Designing a minibinder against an IS200-like transposase domain

A tryptophan, set in a loop between a lysine and an arginine, is the most distinctive residue of this site. It belongs to the target, a transposase IS200-like domain-containing protein from Bacteroidota. All structures and outcomes here are computed, with each modelled complex judged at its interface, and none is measured.

Target sequence: MTIRRELETTAGIFFITFTCYSWLPLFTITDGYGLVYKQFDVLRSEQHAIVGYVTMPNHVHVLVSFTGQVNSINSRIGTLKRFLAYDLVKLLKLRKEIVVLQYLADGVNTYDRKKGKLHEVFEPSFDIKQCYTTRFLKQKLEYIHANPCRGKWRLCVSPEEYVHSSANYYLTGQPGIYRVRHYLDL

Starting binder: MSITLEEQKENVKKFSDELLEKLKKRKREKGPSSRSLSDKELEELVDDIMRLLNPEVEEIYRRRERRR

The two are predicted to dock like this:
């Protein structure tokens, strides 16, 4: 009775969250928000789509529609984080953020240090949740778009005012600083 | 804007305290190292970060100093 179709088990829309080491606001410290968009462009060059996002000073939420040919979503996001970390360290060095760099270097555990890791840029874990329904996807979009206006951040009064998110696109139709693909156009 | 200056000051202080505690907790978990920042250096780092994140933070501190 059990028929296991070869569906795109790695395909679909995933809600992904990763955070800078010790909650340090590295994107603001470096003004390196564009490095995140560079990594989004790499995903798009692999035929994946960025459905929605927010880049907070110290963490990223992104909704990605993966299309086939990805052996492991976890592994792919790990690779994205590694390249982003390299670029952030380079920018920290160029900006002479010596104290921050010292803190990140001190954050590397013994195991990873022996393997050649020099800086702990992101928290080692990250969260990946598949969006099985449009309702869940819309809830996550609303959640991430409200993030800059809530809690301790209070970076803006309304979601569409925050430059580093997809909120303006979804709420007004006007393109934001990084163009995403509407989930209805997938 | 729906929050008062007092609420903003409390939010800033709370976030600053939480960040500093996070940095110090990580330091304690790692143990002694010649590369470790001192607690005073961590406090200075957090102060610098908070000024960068919110330019009003410095103005809030200046108003606190004048009230004293």
């Amino acid at each position: 009775m059990t028929i296991r179709r070869e569906l795109e088990t790695t395909a679909g829309i995933f809600f992904i969250t990763f955070t800078c080491y010790s909650w340090l606001p590295l994107f603001t410290i470096t003004d390196g928000y564009g490095l995140v968009y560079k990594q989004f462009d790499v995903l798009r060059s692999e035929q994946h789509a960025i459905v929605g996002y927010v880049t907070m000073p110290n963490h990223v939420h992104v909704l990605v529609s993966f299309t086939g040919q990805v052996n492991s979503i976890n592994s792919r996001i790990g690779t994205l984080k590694r390249f982003l970390a390299y670029d952030l360290v380079k920018l920290l060095k160029l900006r002479k953020e010596i104290v921050v760099l010292q803190y990140l270097a001190d954050g590397v555990n013994t195991y990873d240090r022996k393997k050649g890791k020099l800086h702990e840029v992101f928290e080692p874990s990250f969260d990946i949740k598949q969006c099985y329904t449009t309702r869940f996807l819309k809830q996550k979009l609303e959640y991430i778009h409200a993030n800059p206006c809530r809690g301790k951040w209070r970076l803006c009064v309304s979601p569409e005012e925050y430059v580093h998110s997809s909120a303006n696109y979804y709420l007004t139709g006007q393109p934001g600083i990084y163009r995403v693909r509407h989930y209805l156009d997938l | 804007m729906s929050i008062t200056l007092e609420e903003q000051k409390e939010n800033v202080k709370k976030f600053s305290d939480e960040l500093l505690e996070k940095l110090k907790k990580r330091k304690r978990e790692k143990g002694p190292s010649s590369r470790s920042l001192s607690d005073k250096e961590l406090e200075e780092l957090v102060d610098d970060i908070m000024r960068l994140l919110n330019p009003e933070v410095e103005e809030i501190y200046r108003r606190r100093e004048r009230r004293r």

The 68-residue binder has two helices joined by a loop. Each round makes replacements in the running best, initially the starting binder, and is compared with it.

Round 1. What do p.Arg26Gln and p.Arg35Leu do? Prediction: binding is about as strong, and the running best stays. In the first helix, Gln26 trades arginine's salt bridge with target Glu123 and hydrogen bond to Ser22 for hydrogen bonds to Glu123 and Tyr21. In the loop, Leu35 loses a backbone hydrogen bond to target Gln102 but removes a positive charge near target Arg113. Gains and losses may cancel.

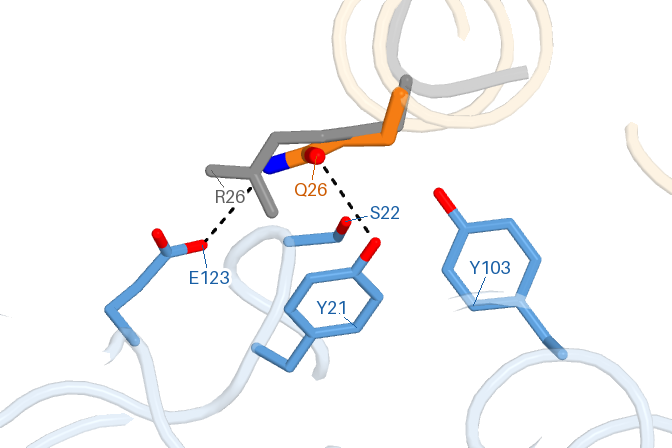
Replacement p.Arg26Gln near target Tyr21, Ser22 and Glu123, with the old side chain gray, the new one orange and target residues blue. In every panel, a dashed line is a polar contact in that particular model; the text counts only contacts that most of the models share.

Round 2. How do p.Leu19Gln, p.Ser33Ile and p.Leu52Ala fare? Prediction: affinity is far lower, with no reliable docking. The original leucines rest on target Trp23 and on Thr28 and Ile29, while Ser33 hydrogen-bonds to target Asp106. Losing two hydrophobic contacts and a hydroxyl together probably costs too much.

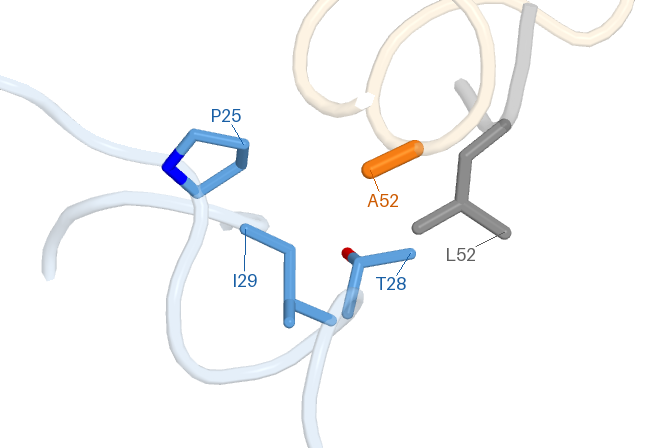
Replacement p.Leu52Ala beside target Pro25, Thr28 and Ile29.

Round 3. What follows from p.Leu45Gln, p.Leu52Glu and p.Leu53Ala? Prediction: much weaker binding, and the model cannot place the binder confidently. These second-helix leucines cover target Val99, Thr28, Ile29, Pro25, Pro57 and Trp153. Polar or tiny substitutes seem poorly suited to that largely nonpolar surface.

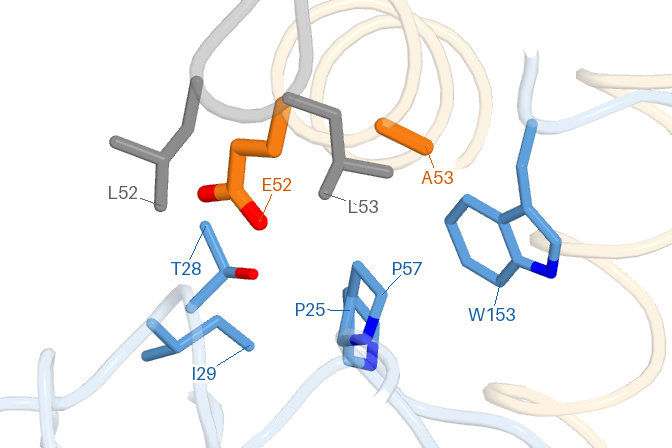
Replacements p.Leu53Ala and p.Leu52Glu, laid onto the earlier pose, with target Pro25, Thr28, Ile29, Pro57 and Trp153.

Round 4. What is the effect of p.Ser33Thr with p.Arg64Ile? Prediction: binding is stronger, and both are carried forward. Thr33 keeps the hydrogen bond to target Asp106, and its branched side chain may steady the loop. Position 64 has no lasting target contact before or after, so the contacts do not explain the gain.

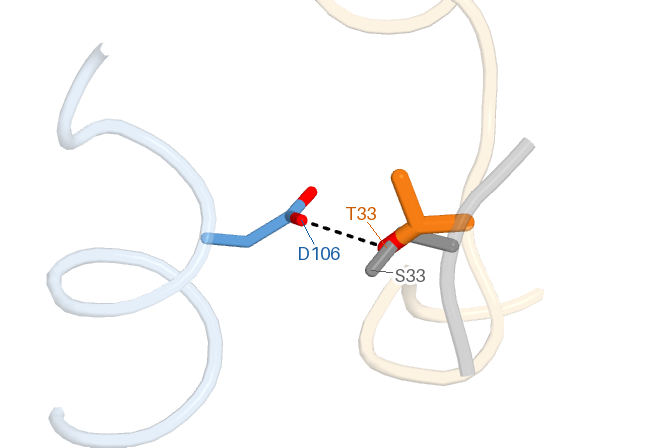
Replacement p.Ser33Thr next to target Asp106.

Round 5. Where do p.Glu7Gln, p.Glu18Ala and p.Arg26Phe lead? Prediction: affinity drops steeply, leaving no trustworthy pose. Binder Glu7 has no steady partner, but Glu18 and Arg26 form salt bridges with target Lys152 and Glu123. Neither alanine nor phenylalanine can supply those polar interactions, a plausible cause.

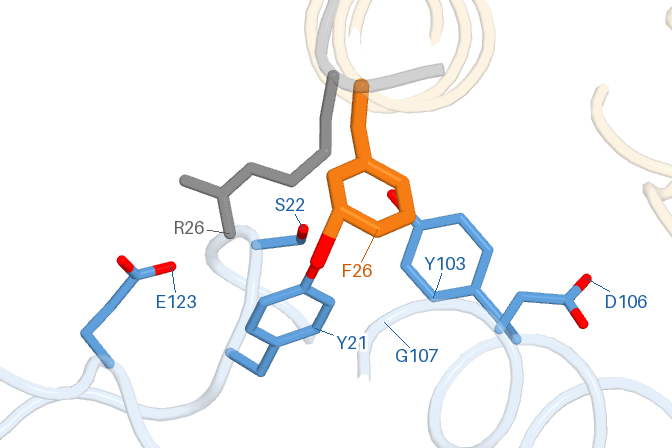
Replacement p.Arg26Phe among target Tyr21, Ser22, Tyr103 and Glu123.

Round 6. What happens with p.Lys30Glu, p.Leu42Asn and p.Leu45Tyr? Prediction: binding is far weaker, and the binder's placement is uncertain. Lys30 donates a hydrogen bond to the backbone of target Asp106, which a glutamate side chain cannot. Leu42 and Leu45 lie against target Tyr103 and Val99, where added polarity or bulk may fit badly.

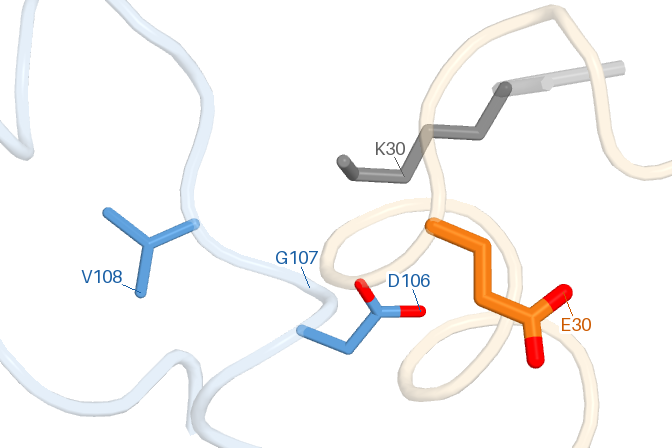
Replacement p.Lys30Glu, laid onto the earlier pose, near target Asp106, Gly107 and Val108.

Round 7. How does the binder respond to p.Leu19Ala, p.Arg26Leu and p.Ile49Val? Prediction: a large fall in affinity, without a dependable complex. Smaller side chains at 19 and 49 offer less surface to target Trp23, Pro25 and Ile29. Leu26 cannot make the polar bonds to target Glu123 that both arginine and glutamine manage. Any of these could contribute.

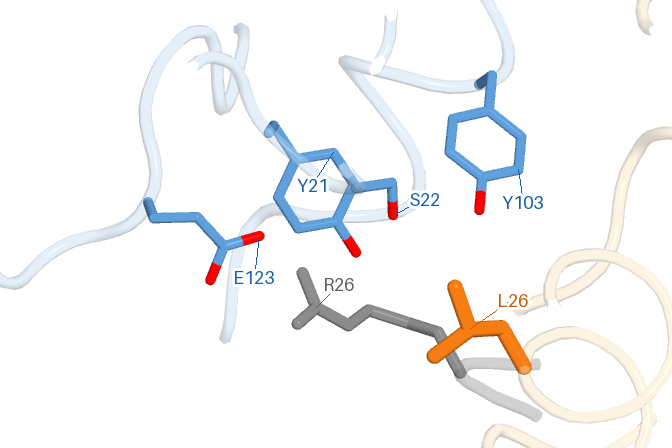
Replacement p.Arg26Leu facing target Tyr21, Ser22 and Glu123.

Round 8. What comes of p.Leu19Ile, p.Lys22Ala and p.Ile49Leu? Prediction: binding weakens greatly. Leu49 still meets target Pro25 and Ile29, but Ile19 loses hold of target Trp23, and Ala22 of both Ser22 and Trp23. Uncovering this tryptophan is the likeliest cause, suggesting that shape matters at 19 as well as hydrophobicity.

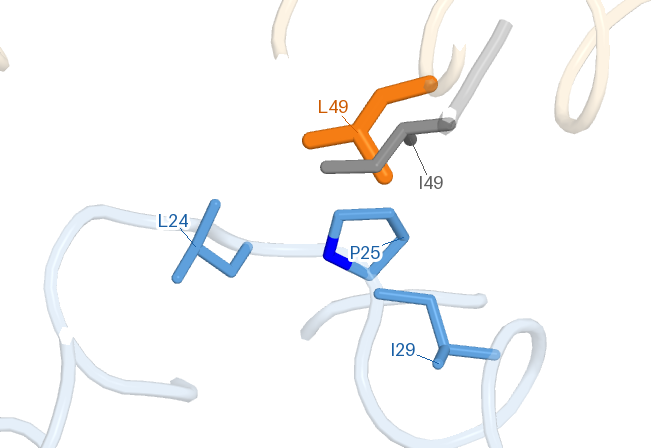
Replacement p.Ile49Leu against target Leu24, Pro25 and Ile29.

Round 9. What do p.Glu7Leu, p.Phe15Tyr and p.Leu45Phe bring? Prediction: affinity is lower. Leu7 grazes target Arg154, Tyr15 adds target Lys152 to its Trp153 contact, and Phe45 spreads from target Val99 onto Leu24, Val100 and Tyr103. However, binder Ile3 leaves target Arg154, and binder Arg35 and Leu37 lose their grip on target Gln102. The larger side chains may shift the binder.

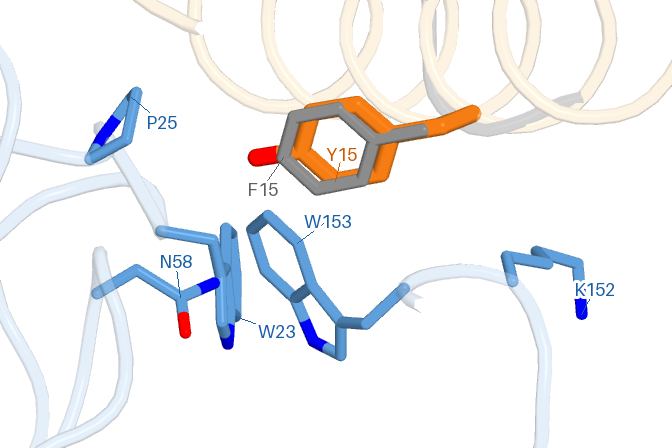
Replacement p.Phe15Tyr near target Trp23, Pro25, Lys152 and Trp153.

Round 10. How do p.Asn11Thr and p.Ser36Ala turn out? Prediction: binding is weaker. Thr11 settles on target Lys152, which asparagine only brushes. Ala36 gives up serine's hydrogen bond to target Asp106, and binder Arg26 loses its hydrogen bond to target Ser22. The missing loop hydroxyl is a reasonable suspect, though untested alone.

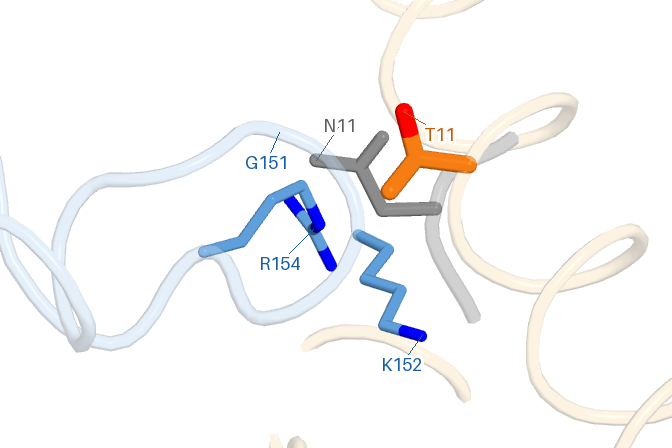
Replacement p.Asn11Thr beside target Gly151, Lys152 and Arg154.

Round 11. What results from p.Leu23Ala, p.Leu37Gln and p.Leu53Phe? Prediction: much lower affinity, with no convincing pose. Binder Leu23 and Leu37 both press on target Tyr103, and Leu37 also on Val99 and Gln102. Shrinking one and making the other polar probably weakens that cluster, while Phe53 may crowd target Pro25, Thr28 and Pro57.

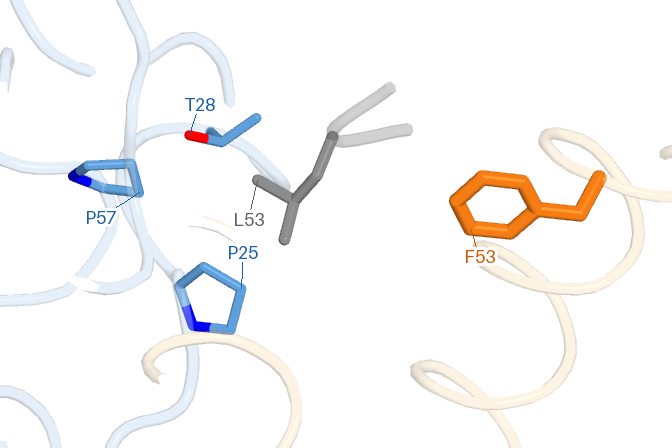
Replacement p.Leu53Phe, laid onto the earlier pose, with target Pro25, Thr28 and Pro57.

Round 12. What about p.Ile3Val, p.Lys14Glu and p.Ile64Arg? Prediction: affinity is essentially unchanged, so none is kept. Val3 preserves the contact with target Arg154, while positions 14 and 64 stay clear of the target. Restoring Arg64 without evident cost hints that Thr33 matters more in round 4, though the accompanying replacements blur the comparison.

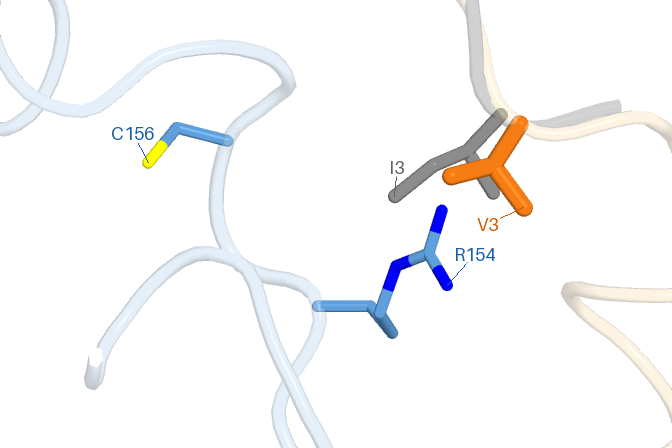
Replacement p.Ile3Val near target Arg154 and Cys156.

Round 13. How do p.Asn11Pro, p.Lys22His and p.Asp47Lys compare? Prediction: binding holds about level, and the running best stands. His22 takes over lysine's packing on target Ser22 and Trp23. Pro11 gives up only glancing contacts around target Lys152, and position 47 has no steady partner either way.

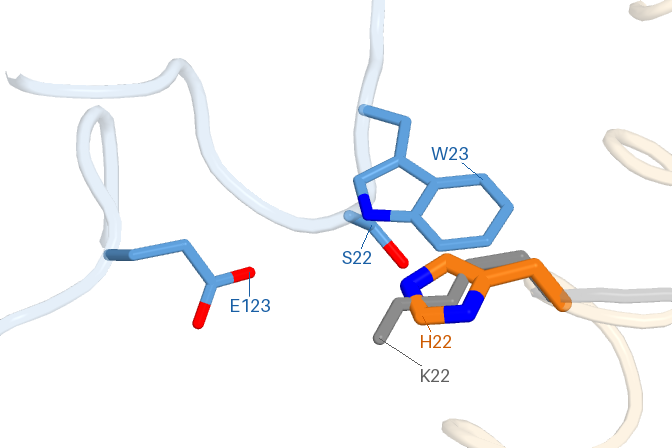
Replacement p.Lys22His by target Ser22, Trp23 and Glu123.

Round 14. What do p.Gln8Met, p.Lys22His and p.Ser34Pro produce? Prediction: affinity is higher, and all three join the running best. Unlike glutamine, Met8 packs against target Leu155. Nearby, binder Ile3 reaches target Val157, and binder Asn11 gains target Trp153 and a hydrogen bond to the Arg154 backbone. His22 again covers target Ser22 and Trp23, and Pro34, like serine, makes no steady contact. Since His22 also appears in the neutral round 13, the new hydrophobic contact is an attractive, unproven explanation.

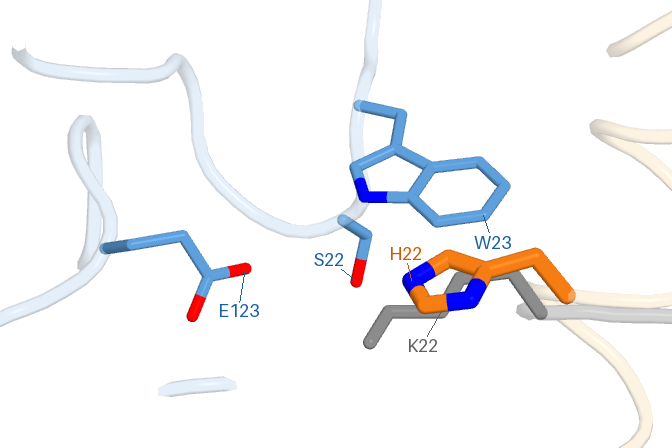
Replacement p.Lys22His with target Ser22, Trp23 and Glu123.

Round 15. What follows from p.Asn11Thr, p.Pro55Val and p.Arg66Ala? Prediction: binding is far stronger, and all three are kept. Thr11 retains the contact with target Trp153 and the hydrogen bond to the Arg154 backbone, and adds packing on Arg154. Positions 55 and 66 stay off the target, although removing a proline may regularize the second helix. Thr11 also appears in the weaker round 10, so any benefit may depend on its company, here including Met8 and Ser36.

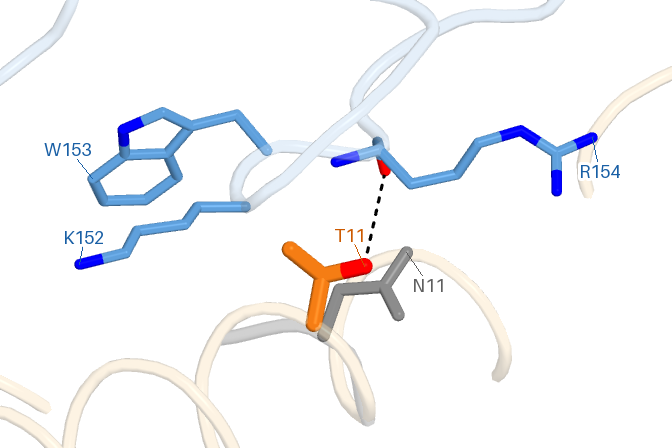
Replacement p.Asn11Thr alongside target Lys152, Trp153 and Arg154.

Round 16. Where do p.Glu18Arg and p.Leu37Asn leave the design? Prediction: affinity is far lower, and no pose is credible. Glu18 now only skims target Trp23 and Lys152, but arginine could repel that lysine. Asparagine at 37, like glutamine in round 11, puts a polar group where leucine covers target Val99, Gln102 and Tyr103, probably a poor exchange.

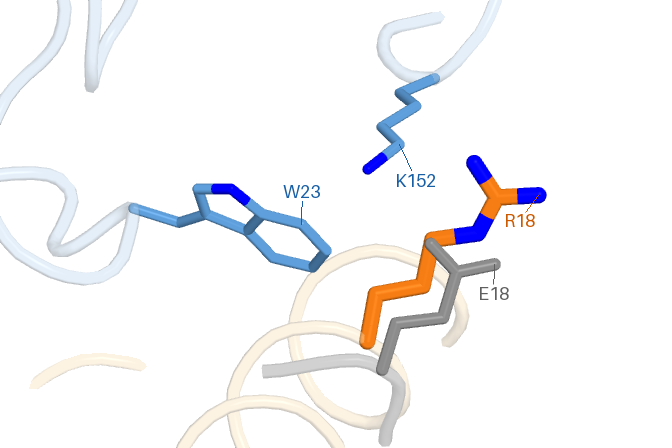
Replacement p.Glu18Arg, laid onto the earlier pose, near target Trp23 and Lys152.

Round 17. What is the effect of p.Lys30Glu, p.Thr33Ile and p.Glu56Asp? Prediction: binding weakens. Glu30 swaps a salt bridge and hydrogen bond with target Asp106 for a hydrogen bond to Tyr21. Ile33 cannot hydrogen-bond to Asp106, and binder Ser36 lets go of it too. The shorter Asp56 keeps hydrogen bonds to target Thr28 and Tyr33 but stops packing on the tyrosine. The dismantled Asp106 network is the likely cost.

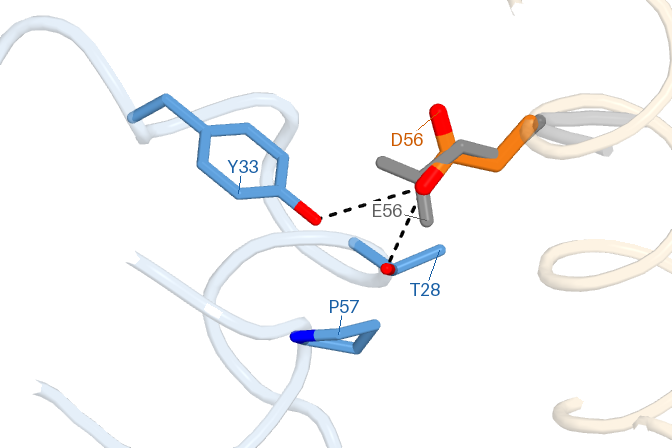
Replacement p.Glu56Asp near target Thr28, Tyr33 and Pro57.

The best design overall comes from round 15, with a confidently modelled interface and far stronger predicted binding than the start. It carries p.Gln8Met, p.Asn11Thr, p.Lys22His, p.Ser33Thr, p.Ser34Pro, p.Pro55Val, p.Arg64Ile and p.Arg66Ala.

Final binder: MSITLEEMKETVKKFSDELLEHLKKRKREKGPTPRSLSDKELEELVDDIMRLLNVEVEEIYRRIEARR

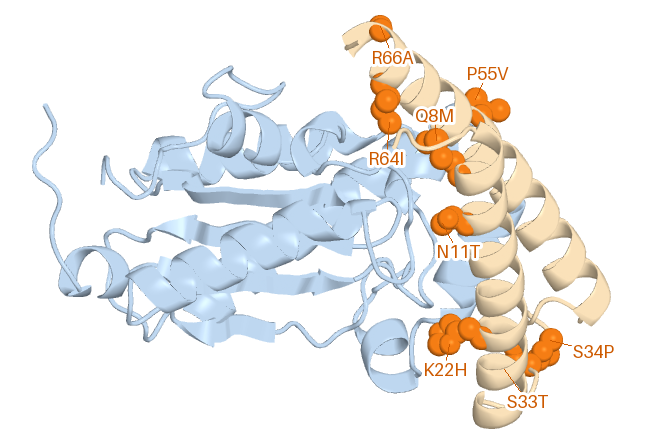
The whole final complex, with the target pale blue, the binder pale orange and side chains that differ from the start as orange spheres.

What does this target want? With replacements always tested in groups, advice on single positions is inference. The predictions favor a hydrophobic binder face: Leu19 on target Trp23, leucines 23, 37, 42 and 45 over target Tyr103 and Val99, and Ile49, Leu52 and Leu53 along target Pro25, Thr28 and Ile29. Binder Ile3, Met8, Thr11 and Phe15 cover the target loop from Trp153 to Cys156, and histidine or lysine at 22 shields target Trp23.

At the polar edges, they favor binder Lys30 and hydroxyls at 33 and 36 around target Asp106, arginine or glutamine at 26 facing target Glu123, and Glu56 against target Thr28 and Tyr33. They disfavor shrinking the central leucines or making them polar, aromatic bulk at 45 or 53, nonpolar side chains at 26, 33 or 36, and charge reversal at 18 or 30.